The target is RuvC, a nuclease that resolves Holliday junctions in DNA.

Target sequence: MGKYLYGLDLSLSCTGVTIYDLEEKEFVYIGSLNTEKVKKKKDLYHNALKLKDIHDWLKGLKEKFPPQIVTIERGFSRFNTATQTIYRVHGIANLLFHDVNQIYYPPKTVKEAIYKGDATKAQVQKIIRNNFVYIEFENEDESDSFAVALTYLIKNDLIKFEKPIVEKKKRKTKETKKGKAKLEDF

Starting nanobody sequence: QVQLVESGGGMVQPGGSLRLSCAASGFIFDLTKMSWVRRAPGKGPEWVSTISHDGGWTSYADSVKGRFTISRDNAKNTLYLQMNSLKPEDTALYYCARVAEGSPNGGRPHWGQGTQVTVSS

The site centres on the target's N131 to E138 stretch, where the nonpolar run F132, V133, Y134 and I135 leads to an acidic patch of E136, E138 and nearby E142. The strand from K25 to I30, the K64 and F65 pair, and I159 and K160 complete it. Numbering is sequential along each chain and follows no antibody scheme. Every structure and binding outcome here is computed rather than measured.

Trial 1: what does K33->F + S59->M + R98->F + A100->G do? The binder's K33 and R98 form salt bridges with target E142 and E26, S59 grazes target E136, and A100 rests on target F27 and I135.

Result: Predicted binding is greatly reduced, and no reliable pose emerges. Losing both salt bridges is a plausible cause, though the substitutions cannot be separated.

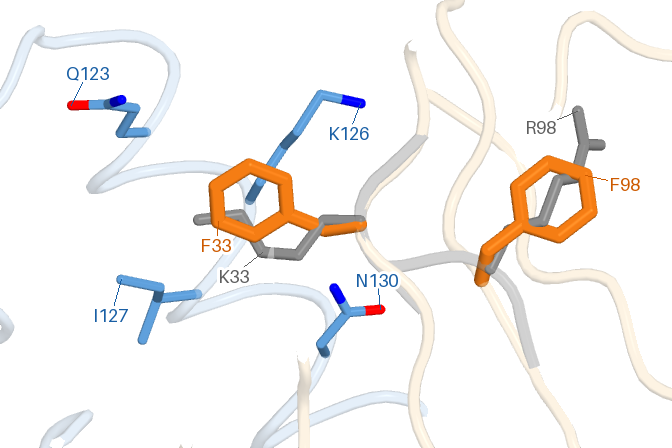
K33->F + R98->F near target Q123, K126, I127 and N130, with the old binder overlaid on the new pose (old side chains gray, new orange, target blue). These views use one predicted model apiece and draw its polar contacts as dashes; the discussion ignores those that don't recur across predictions.

Trial 2: what about S59->M + A100->P + S103->N? Binder S59 and A100 sit as just described, and S103 lies against target F132.

Result: Predicted affinity decreases. The pose is uncertain, so contacts cannot explain why.

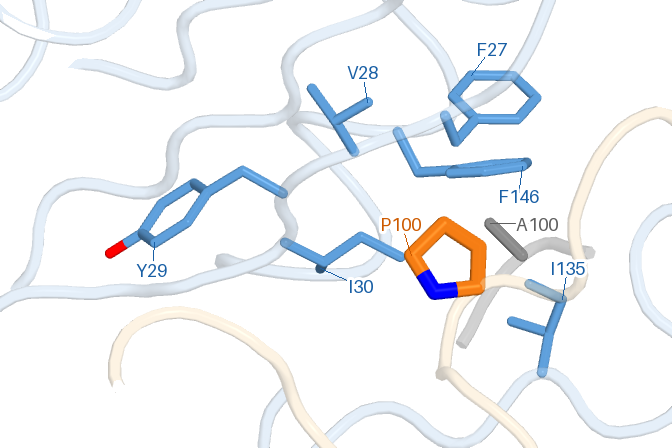
A100->P beside target F27, I30, I135 and F146.

Trial 3: how does A100->L fare, enlarging the CDR3 side chain that meets target F27 and I135?

Result: Predicted binding is essentially unchanged, and the starting design remains the running best. Leucine also reaches target I30 and F146, but binder S103 leaves target F132, perhaps offsetting the gain.

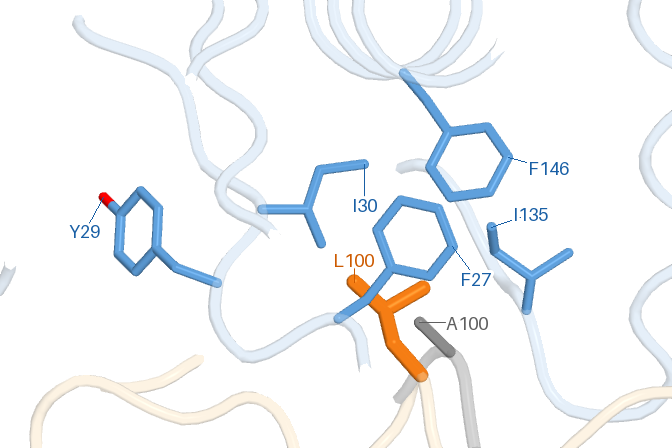
A100->L among target F27, I30, I135 and F146.

Trial 4: what happens with T50->K, where the CDR2 threonine lies against target E136?

Result: The substitution is computed to be strongly unfavorable, with no dependable pose. Despite the opposite charge nearby, lysine may be too long for this spot.

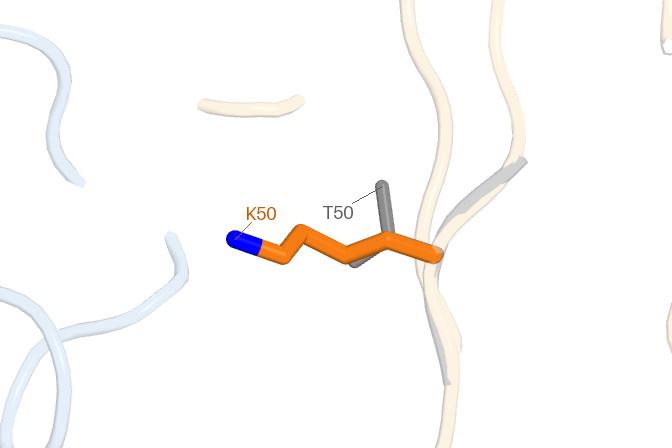
T50->K, with the old binder overlaid on the new pose and no target residue close enough to draw.

Trial 5: and K33->R + A100->R + S103->P? The lysine pairs with target E142, the alanine meets target F27 and I135, and the serine touches target F132.

Result: Predicted affinity decreases sharply, and the binder cannot be placed with confidence. One suspect is the charge of R100 in a nonpolar patch.

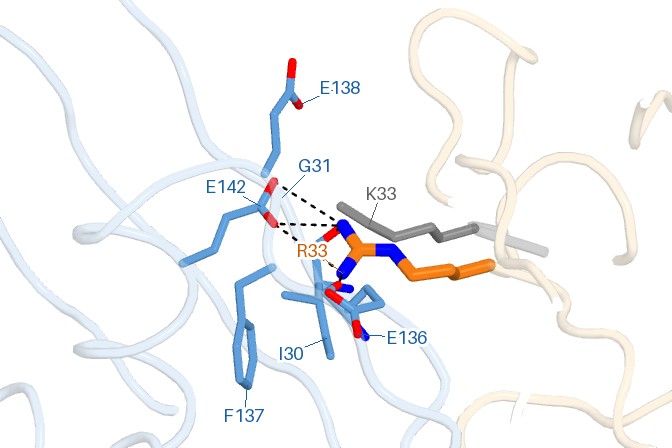
K33->R near target E136, E138 and E142.

Trial 6: what follows from K33->L + E101->S + N105->D? Binder K33 pairs with target E142, E101 sits near the like-charged target E26, and N105 hydrogen-bonds to the backbone of target K160.

Result: Predicted binding is much reduced, leaving the pose unresolved. Losing the salt bridge may outweigh any relief of repulsion.

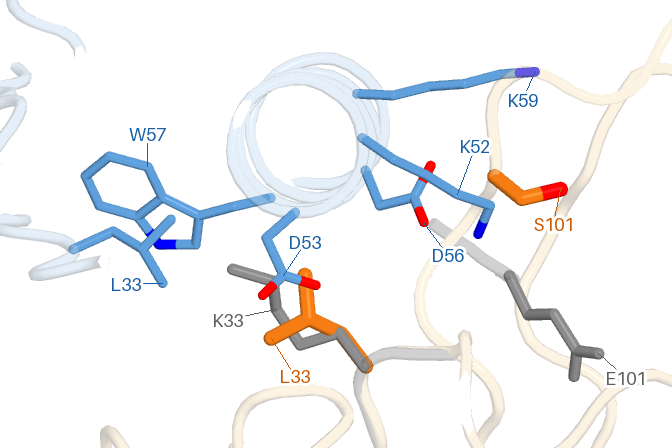
K33->L + E101->S near target K52, D53, D56 and W57, with the old binder overlaid on the new pose.

Trial 7: what does G102->P do, where the CDR3 glycine only brushes target N131, F132 and Y134?

Result: Predicted affinity increases greatly, making this the running best. Proline settles against target F132 and binder R98 gains a backbone hydrogen bond with target Y134, although a contact with target F27 and a hydrogen bond to target K160 are lost. Proline probably stiffens the loop in a shape that fits.

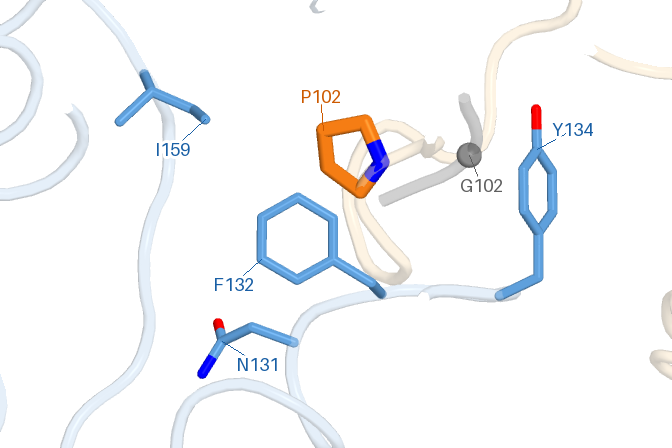
G102->P beside target N131, F132, Y134 and I159.

Trial 8: how about L31->Y + E101->F + N105->D? Binder L31 touches target Y29, K64 and F65. E101 bonds backbone to backbone with target V133 and leans on Y134 beside it, while N105 skims target K160.

Result: The set is computed to be strongly unfavorable. Y31 adds target L61, but F101 leaves target Y134, binder A97 and R98 lose contacts there too, and D105 holds nothing steadily. A looser grip on that tyrosine may be responsible.

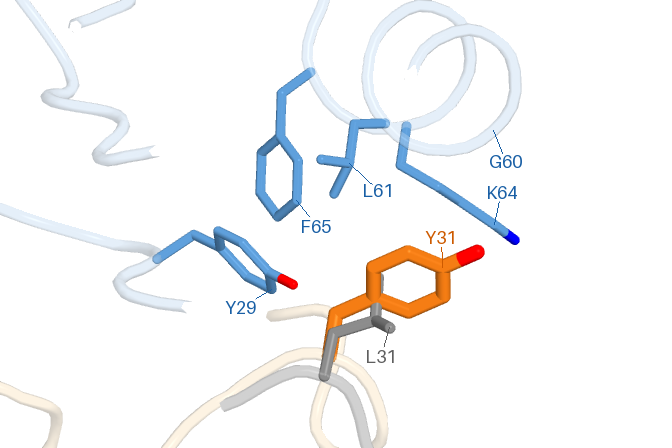
L31->Y among target Y29, L61, K64 and F65.

Trial 9: what comes of I28->L + E101->Y + P104->S? Binder I28 rests on target K64 and F65, E101 still sits by target E26, V133 and Y134, and P104 has no steady partner.

Result: Predicted binding is greatly improved, and this becomes the running best. L28 keeps the same partners. Y101 lies against target V133 and Y134 and bonds to both backbones, while binder S103 and S104 hydrogen-bond to the backbones of target V133 and K160. The added bonds and the removed negative charge may both help.

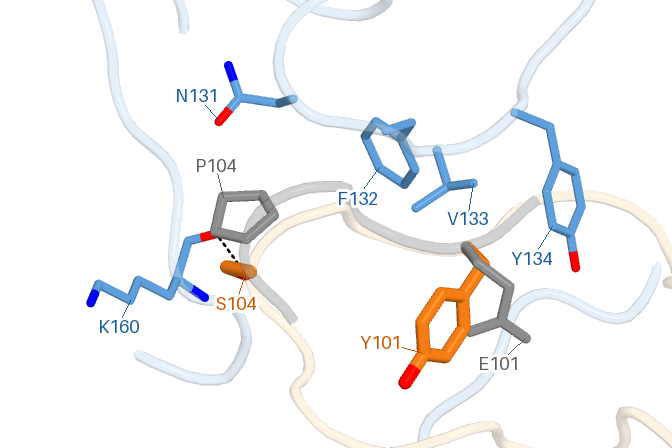
E101->Y + P104->S with target V133, Y134 and K160.

Trial 10: what about S35->D + S52->Y + P102->N + S103->N? Binder S35 touches target Y134, S52 grazes target E138, P102 meets target F132 and I159, and S103 bonds to the target backbone from N131 to V133.

Result: Predicted affinity decreases steeply, with no trustworthy pose. Placing a charge against target Y134 and giving up the rigid proline are both possible causes.

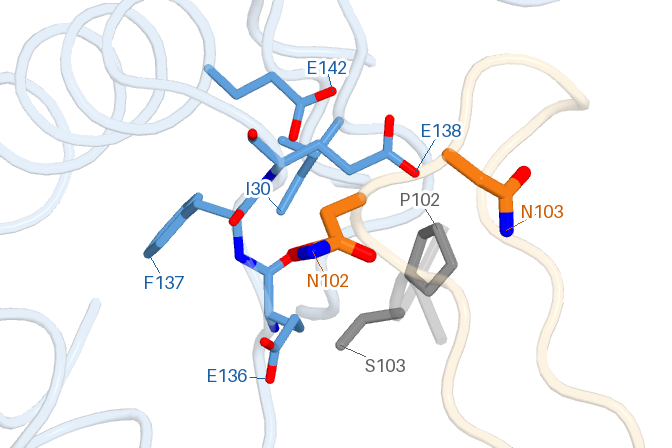
P102->N + S103->N near target E136, F137, E138 and E142, with the old binder overlaid on the new pose.

Trial 11: how does L28->A + Y101->A + S103->V + S104->P fare? On the target, L28 touches K64 and F65, Y101 and S103 line N131 to Y134, and S104 holds K160.

Result: Predicted binding is greatly reduced. A28 hardly reaches target K64. The backbone of A101 now pairs with target F27, that of V103 with target V133, and P104 moves onto target F132 and I159. The loop seems to slip out of register.

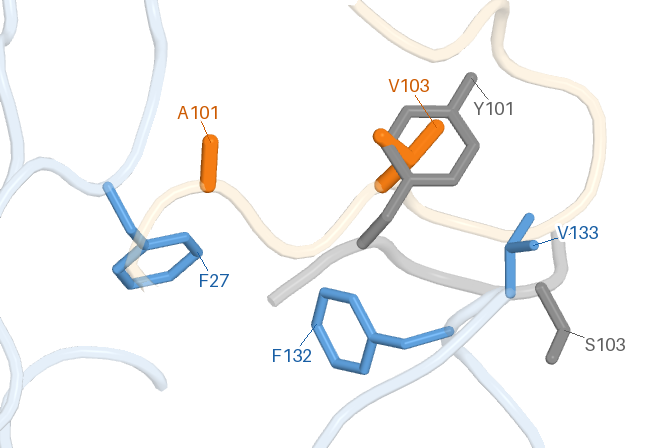
Y101->A + S103->V near target F27, F132 and V133, with the old binder overlaid on the new pose.

Trial 12: and S59->M + Y101->F + S103->G + H110->W? Binder S59 and H110 lightly touch target E136 and E26, while Y101 and S103 bond along target N131 to Y134.

Result: The combination is computed to be highly unfavorable. F101 preserves the tyrosine's contacts and W110 leans on target E26, but G103 loses the serine's hydrogen bonds, and its neighbours lose packing on target F132, I159 and K160. A more flexible loop is a likely explanation.

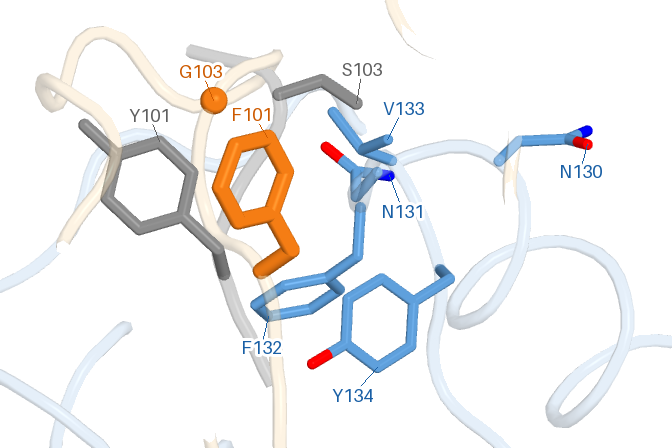
Y101->F + S103->G along target N130 to Y134.

Trial 13: what does L28->I + K33->Y + R98->Q do? Binder L28 meets target K64 and F65, K33 now bridges target E138 and E142, and R98 pairs with target E26.

Result: Predicted affinity decreases greatly, and no clear pose forms. As in trial 1, removing two positive charges that face acidic residues probably matters.

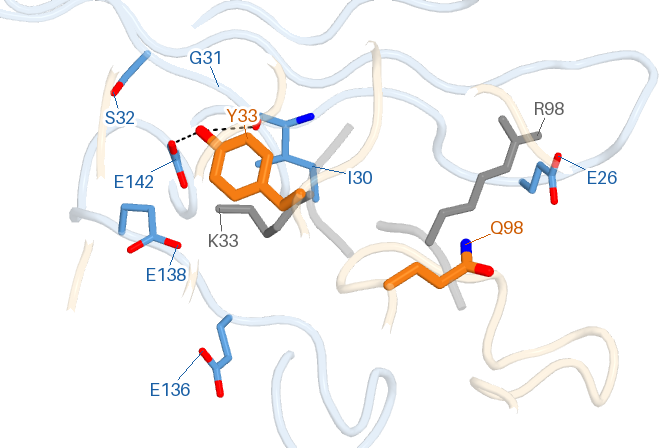
K33->Y + R98->Q near target E26, E138 and E142.

Trial 14: what happens with L31->K + S52->T + S59->A? Binder L31 lies against target Y29 and K64, and the serines skim target E138 and E136.

Result: Predicted binding is sharply reduced, with the placement uncertain. Lysine may lose nonpolar packing and repel target K64, but it is not tested alone.

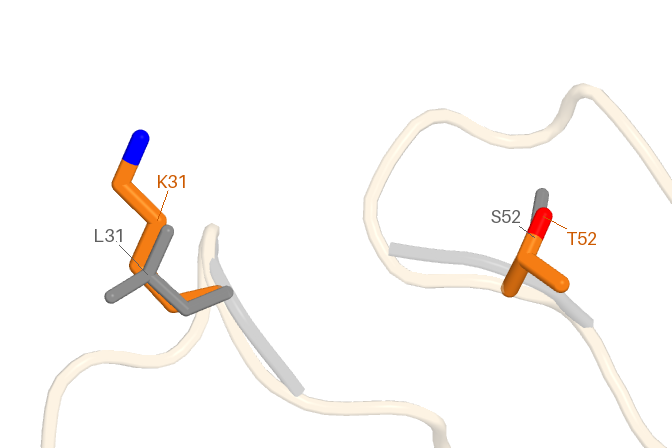
L31->K + S52->T, with the old binder overlaid on the new pose and no target residue close enough to draw.

Trial 15: how about L28->I + S103->R + S104->G + N105->R? On the target, L28 touches K64 and F65, S103 bonds along N131 to V133, and S104 holds K160. Binder N105 has no steady contact.

Result: Predicted affinity increases, giving a new running best. R103 bonds to the backbones of target N130, N131 and F132 and lies across F132 and V133, while R105 bonds to the backbone of target K25. I28 keeps only target K64, and G104 makes little contact. The arginines' long reach may outweigh those losses.

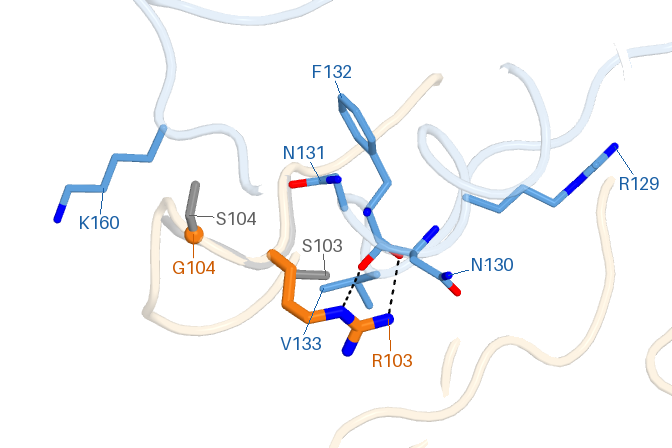
S103->R + S104->G beside target N130 to V133 and K160.

Trial 16: what does Y101->W do, where the tyrosine rests on target Y134 and pairs with the backbone there and at V133?

Result: Predicted binding is about the same, so the running best keeps tyrosine. Tryptophan adds packing on target V133 and retains both backbone bonds, suggesting that extra ring area offers little.

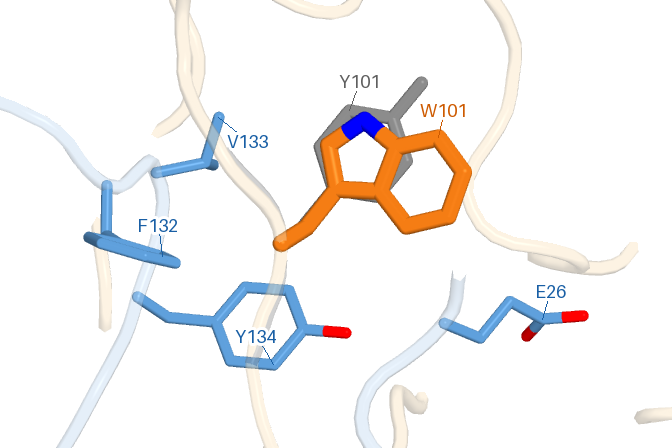
Y101->W near target E26, F132, V133 and Y134.

The overall best comes from trial 15. It carries E101->Y + G102->P + S103->R + P104->G + N105->R, with position 28 back at isoleucine. Its interface is confidently modelled, and predicted binding is greatly improved over the start.

Final sequence: QVQLVESGGGMVQPGGSLRLSCAASGFIFDLTKMSWVRRAPGKGPEWVSTISHDGGWTSYADSVKGRFTISRDNAKNTLYLQMNSLKPEDTALYYCARVAYPRGRGGRPHWGQGTQVTVSS

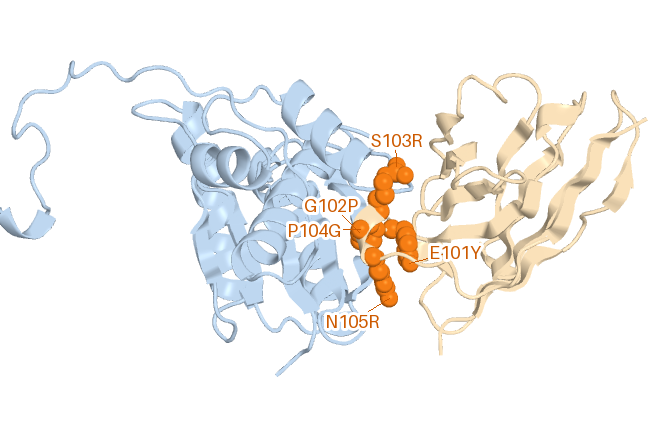
The final complex, with the target pale blue, the binder pale orange and side chains that differ from the start as orange spheres.

What, then, does this target want? The predictions favor a CDR3 that hydrogen-bonds along the target backbone from N130 to Y134. That means tyrosine or tryptophan at binder position 101, proline at 102 (the only gain traced to a single substitution), and hydrogen-bond donors such as arginine at 103 and 105. They also favor keeping binder K33 and R98 opposite the target's glutamates, nonpolar residues at 31, 99 and 100, and binder W47 and W57 against target Y134 to E138.

The predictions argue against lysine at binder position 50. With less certainty, since these substitutions come in groups, they also discourage removing the salt bridges, putting charge at 31, 35 or 100, and trimming 101 to alanine or 103 to glycine.